Student: The target is a DUF3168 domain-containing protein from the Telluria group.

Target sequence: MTDPIINIRDALEEALASVDPAIDIVHQGEGYEPLPDRPYCEAYLLPGQPNNATVGAGFYQEQGIFQVTLKYPDGIGTLECATRAGLLRALFKRGATFSSGGVDVQIDRTPELSAGSSEDGHWRQDVRIRWHADIFT

Starting binder: MEFESRREALEFLLNYIIKEYGNEIIEIRIDDEQLMVELKKDDWQAFVLDGKLVVFYDAGMYLFPVKGLN

Structure prediction before any mutation:
Amino acid sequence: MTDPIINIRDALEEALASVDPAIDIVHQGEGYEPLPDRPYCEAYLLPGQPNNATVGAGFYQEQGIFQVTLKYPDGIGTLECATRAGLLRALFKRGATFSSGGVDVQIDRTPELSAGSSEDGHWRQDVRIRWHADIFT
Amino acid sequence: MEFESRREALEFLLNYIIKEYGNEIIEIRIDDEQLMVELKKDDWQAFVLDGKLVVFYDAGMYLFPVKGLN
């Protein structure tokens, strides 16, 4: 029996990996040695408290945030990072659905972008993607 | 178009959005670094980056040169 959070993560990370052009992705819990002059992103699944909207309904709703932290070397420029963020906003647009292992994950809102900041030689900008999945028992 | 600050450029865009979509606005958030406007169907976000007003609306991204800003 597979934990639904695993299926939710797979659905969202597979969608992220489909973006063209590709970018290096550091998945939650993976080791990665960033190359100093290459852009990359970090993917985090941040589940919230499940919603138990109906008594005796035979399902519950997982919900949370999928955060993609973009990291671009400072010399490349903030516009290239913003362009990638725009691609992610389009991929994870409100109402988009991604599936894995029989679990359907739906995007609740247009992804929200952080303003960005410079950290350790990289420009950082976060893409926050709100999702839910109905889990049937 | 020329602005004295990032906030002024973002306020210019906000005024346009209010004029065009005023009855659809649910929430406005603005500071010196970004604008976010939540509409019933869509969201706007905007920033001033590298001399451009960068506007995200729906699934699109739009760039408008702004003079005098970094």
């Amino acid at each position: 029996m597979t934990d639904p959070i695993i299926n939710i993560r797979d659905a969202l990370e597979e969608a992220l990996a489909s973006v063209d052009p590709a970018i290096d992705i550091v998945h939650q819990g993976e080791g990665y040695e960033p190359l100093p002059d290459r852009p990359y992103c970090e993917a985090y699944l941040l589940p919230g408290q499940p919603n138990n909207a109906t008594v005796g309904a035979g399902f519950y709703q997982e919900q949370g945030i999928f955060q993609v932290t973009l990291k671009y070397p400072d010399g490349i420029g903030t516009l290239e990072c913003a362009t990638r963020a725009g691609l992610l906003r389009a991929l994870f647009k409100r109402g988009a659905t991604f599936s894995s292992g029989g679990v359907d994950v739906q995007i609740d809102r247009t992804p929200e972008l952080s303003a960005g900041s410079s950290e350790d030689g990289h420009w950082r900008q976060d893409v926050r993607i709100r999702w839910h999945a109905d889990i049937f028992t | 178009m020329e602005f004295e600050s990032r906030r002024e450029a973002l306020e210019f865009l906000l005024n346009y959005i209010i004029k065009e979509y005023g009855n659809e606005i649910i929430e406005i958030r603005i500071d010196d670094e970004q604008l976010m406007v939540e509409l019933k169907k869509d969201d706007w976000q905007a920033f001033v980056l590298d001399g451009k007003l960068v506007v995200f609306y729906d699934a699109g991204m739009y760039l408008f040169p702004v003079k005098g800003l970094n």

Tutor: Every structure and every gain, loss or tie we discuss is computed rather than measured.

Student: What does D43N do to the binder?

Tutor: Predicted binding is much stronger. On the binder's third strand, D43 only rests against target T110. Asparagine keeps that contact and adds hydrogen bonds to target R89 and the backbone of T110 and P111. Its amide can donate hydrogen bonds as well as accept them, which probably suits this loop's backbone. This candidate becomes the parent.

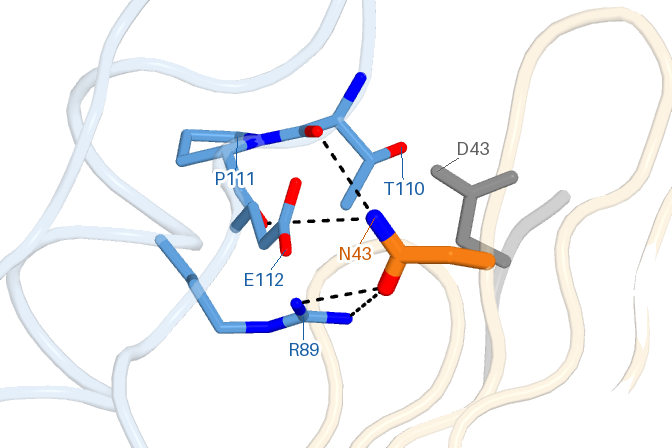
D43N near target R89, T110, P111 and E112, with the old side chain gray, the new one orange and target residues blue. Throughout, dashed lines are the polar contacts of just the one model drawn; only those that persist from model to model count as bonds in the text.

Student: And M61F, on the fifth strand?

Tutor: It makes predicted binding much weaker. Methionine lies against A82 and T83 on a target helix, while phenylalanine reaches only T83. Contacts shift elsewhere too, and binder D42 loses its hydrogen bond to target T110. A rigid ring may fit here less easily than a flexible chain.

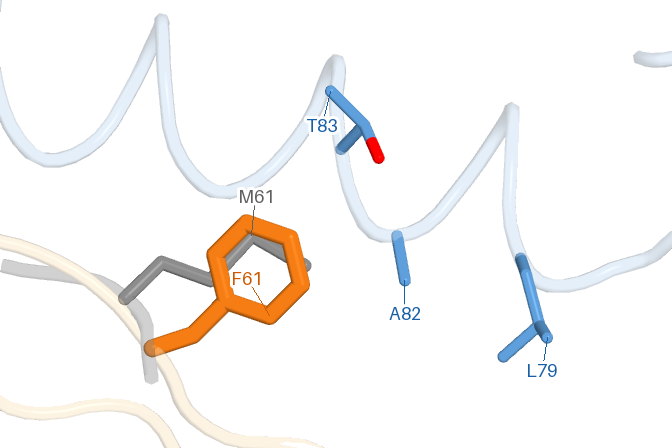
M61F beside target L79, A82 and T83.

Student: How does L49F fare?

Tutor: Predicted binding is far weaker. L49, on the third strand, contacts target T78. With phenylalanine, the binder has no reliable placement, so I can only infer that the ring is the wrong size or shape.

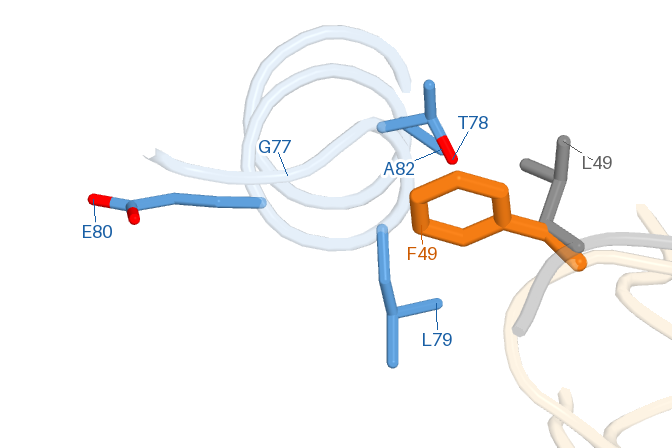
L49F overlaid on the parent's pose, near target G77, T78, L79, E80 and A82.

Student: What about M61E?

Tutor: Again, much weaker predicted binding, with no trustworthy model of the complex. Glutamate puts a charge where methionine covers target A82 and T83, and burying it there would probably be costly. Neither a ring nor an acid replaces this methionine.

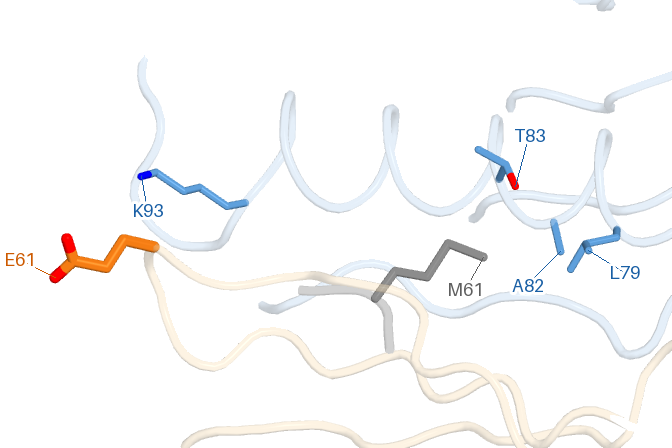
M61E overlaid on the parent's pose, near target L79, A82, T83 and K93.

Student: What happens with its neighbor, in G60A?

Tutor: Predicted binding is about the same. Neither glycine nor alanine makes a lasting contact with the target, so the extra methyl seems to matter little. The parent remains the D43N design.

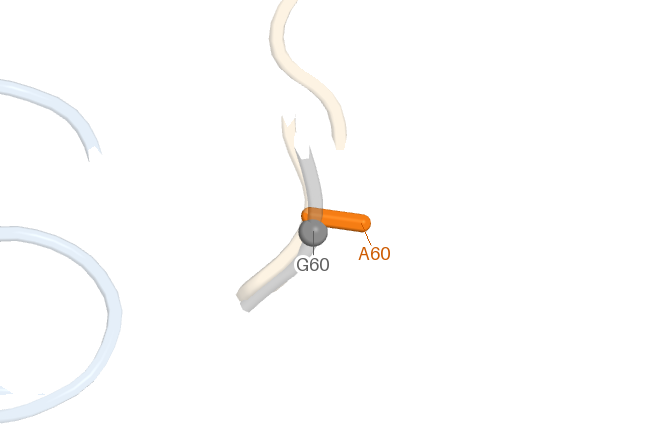
G60A, with no target residue close enough to draw.

Student: How does N43Q compare with the parent?

Tutor: It is weaker in predicted binding. Glutamine still touches target T110, but it loses the hydrogen bonds to the backbone of T110 and P111, and the link to target R89 now involves backbone. The amide is the same but sits one carbon farther out, which suggests that reach matters as well as chemistry.

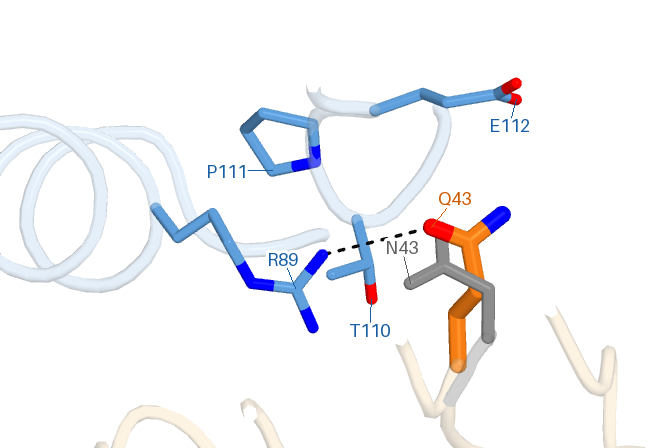
N43Q near target R89, T110, P111 and E112.

Student: And D50F, in a binder loop?

Tutor: Predicted binding turns much weaker. Aspartate only grazes target T78 and L79. Phenylalanine meets target G77 instead, and binder F47 loses contact with target S114. These small shifts don't fully explain the drop, though the loop may prefer a small polar residue.

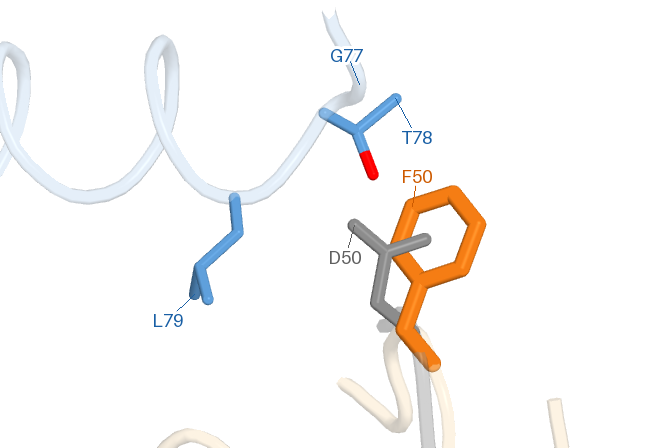
D50F beside target G77, T78 and L79.

Student: What comes of M36E, on the second strand?

Tutor: Far weaker predicted binding, and no dependable pose. Methionine lies against target E112, so the mutation would bring one negative charge up to another. Repulsion is a plausible cause.

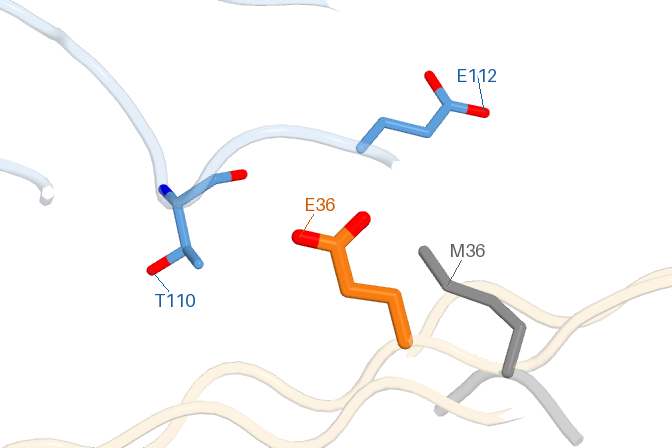
M36E near target T110 and E112.

Student: What does Q45V do?

Tutor: It leaves predicted binding much weaker. From the third strand, Q45 hydrogen-bonds to target R89 and the backbone of L113, and lies against E112 and L113. Valine is shorter, and its side chain cannot form hydrogen bonds, which may be why the candidate finds no convincing position on the target.

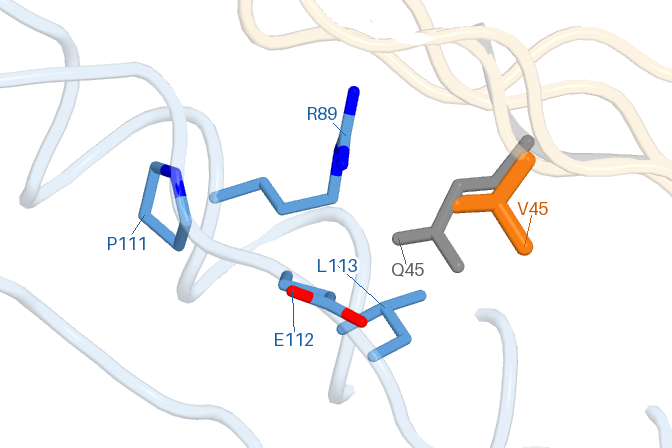
Q45V overlaid on the parent's pose, near target R89, P111, E112 and L113.

Student: And F56L, on the fourth strand?

Tutor: Predicted binding is much weaker here too. The ring spans target A82, G86 and R89 on the helix and L113 on the adjacent loop. With leucine, the placement becomes uncertain. Being hydrophobic is apparently not enough, and the shallow surface left by alanine and glycine may need a broad, flat side chain.

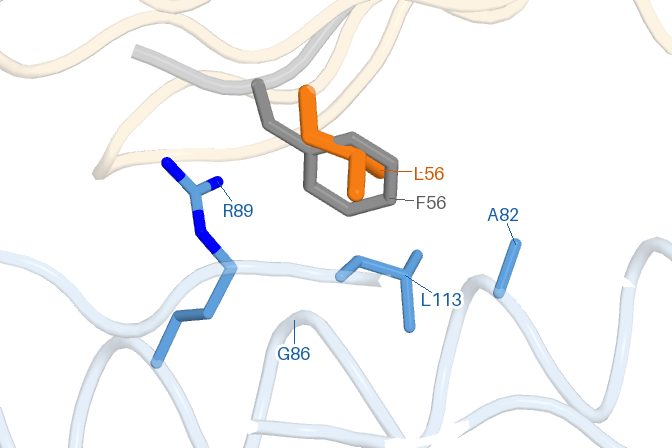
F56L among target A82, G86, R89 and L113.

Student: How does D42K turn out?

Tutor: Much weaker in predicted binding, without a reliable complex. D42, in a binder loop, hydrogen-bonds to target T110. Lysine would likely break that bond and bring positive charge toward a region containing target R94 and R109.

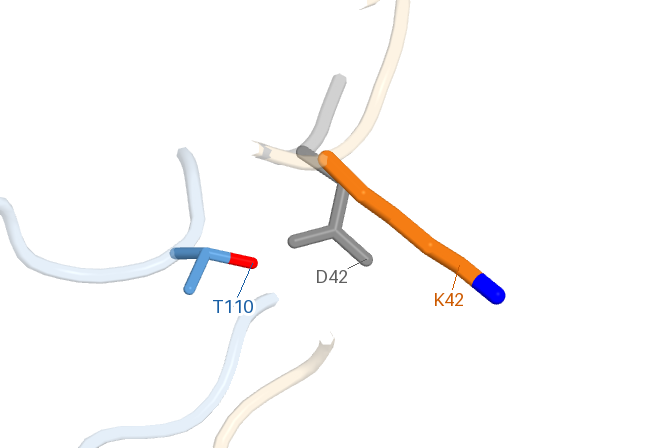
D42K overlaid on the parent's pose, near target T110.

Student: What about F56Y?

Tutor: Predicted binding gets stronger. Tyrosine keeps the ring's contacts with target A82, G86, R89 and L113, and adds a hydrogen bond to the backbone of A82. Binder N43 stops resting on target T110, but the new bond, presumably from the hydroxyl, seems to outweigh that. The parent is now D43N/F56Y.

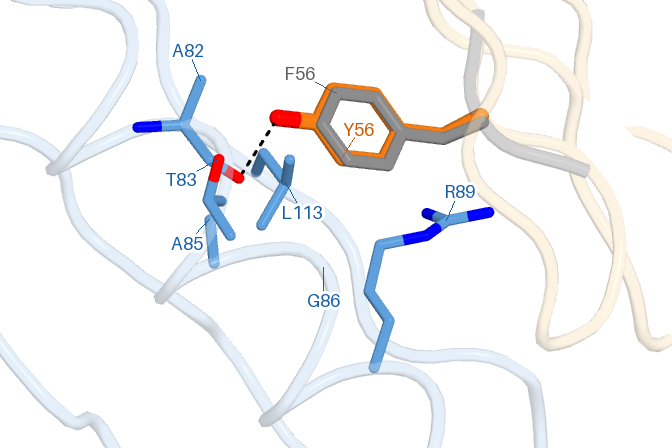
F56Y among target A82, T83, A85, G86, R89 and L113.

Student: What does D58N do to that parent?

Tutor: It leaves predicted binding essentially unchanged. In its loop, D58 has a salt bridge with target R94 and a backbone hydrogen bond to R89, while asparagine has no persistent contact. Binder Y56 gains a backbone hydrogen bond to R89, which might compensate, but other contacts are lost too, so the tie is not clearly explained. The salt bridge appears dispensable, and the parent keeps D58.

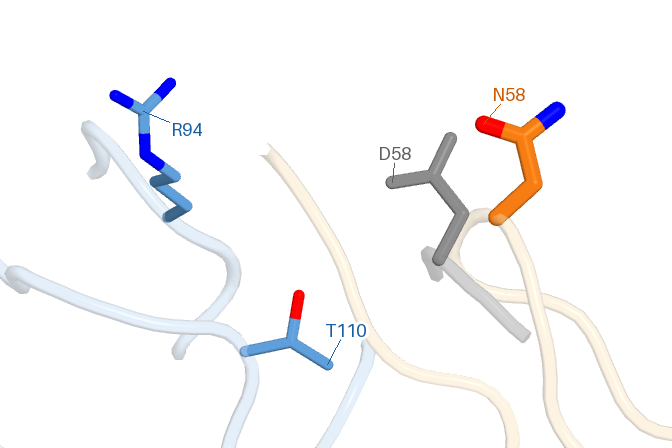
D58N near target R94 and T110.

Student: And K41D?

Tutor: There is little change in predicted binding. K41, in a loop, lies against target R94 and makes a backbone-to-backbone hydrogen bond with T110. Aspartate only brushes both. An acid near arginine might look attractive, but it forms no salt bridge there. The parent keeps its lysine.

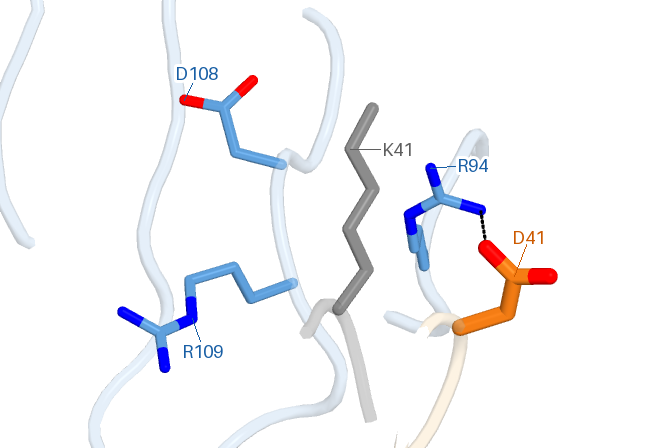
K41D near target R94, D108 and R109.

Student: What is the result of K52Y?

Tutor: Predicted binding holds about level. On the fourth strand, lysine hardly reaches target L79, whereas tyrosine settles against it. That contact may be too peripheral to matter, and the mutation is not carried forward.

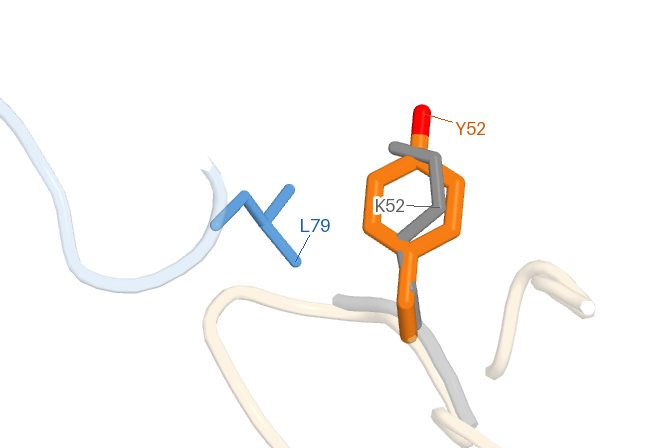
K52Y beside target L79.

Student: How about L49V?

Tutor: Predicted binding is far weaker. Valine still contacts target T78, but farther away, binder M36 loses target E112, binder E38 switches its salt bridge from target R109 to R94, and binder K41 loses its backbone bond to target T110. The shorter side chain may shift how the binder sits. Since phenylalanine also does poorly, leucine's size and shape seem to matter.

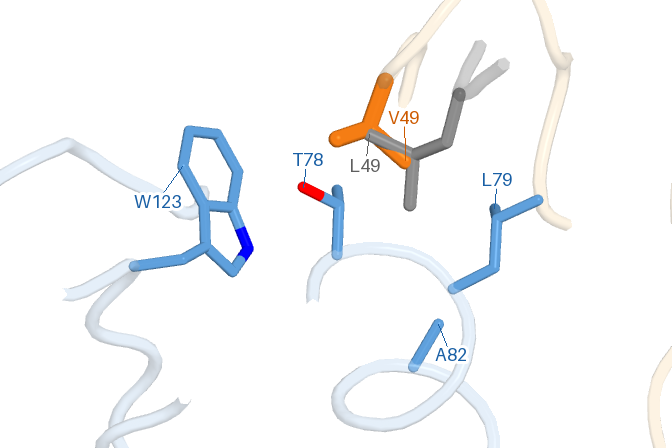
L49V near target T78, L79, A82 and W123.

Student: Which design is best overall?

Tutor: D43N/F56Y, whose modelled interface is confident and whose predicted binding is much stronger than the starting binder's.

Final binder: MEFESRREALEFLLNYIIKEYGNEIIEIRIDDEQLMVELKKDNWQAFVLDGKLVVYYDAGMYLFPVKGLN

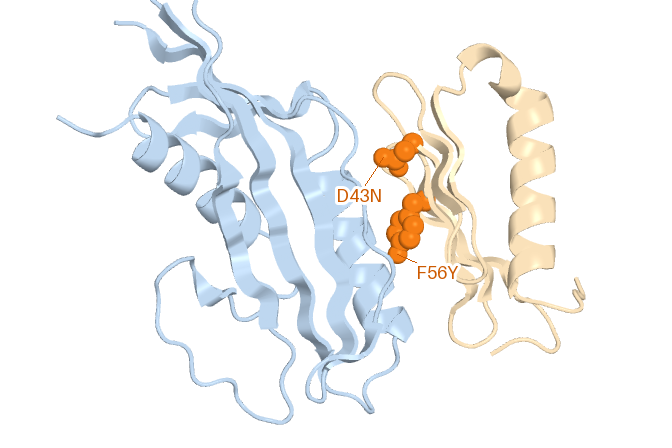
The whole final complex, with the target pale blue, the binder pale orange and the side chains that differ from the start as orange spheres.

Student: So what does this target want from a binder?

Tutor: The predictions favor closely fitted side chains along two surfaces. Against the target loop from T110 to L113 and nearby R89, they favor polar groups with the right reach: aspartate at binder position 42, asparagine at 43 and glutamine at 45, with an uncharged methionine at 36 beside target E112.

Along the target helix from T78 to R89, they favor leucine at binder position 49, flexible methionine at 61 and an aromatic ring at 56, preferably tyrosine, which also bonds to the target backbone. Binder R29, E38 and F47 contact the target too, but no candidate tests them. Positions 41, 52, 58 and 60 each tolerate the mutation tried, without a clear gain.

On the binder, the predictions argue against acids at 36 or 61, lysine at 42, phenylalanine at 49, 50 or 61, a longer amide at 43, and smaller aliphatic side chains at 45, 49 or 56.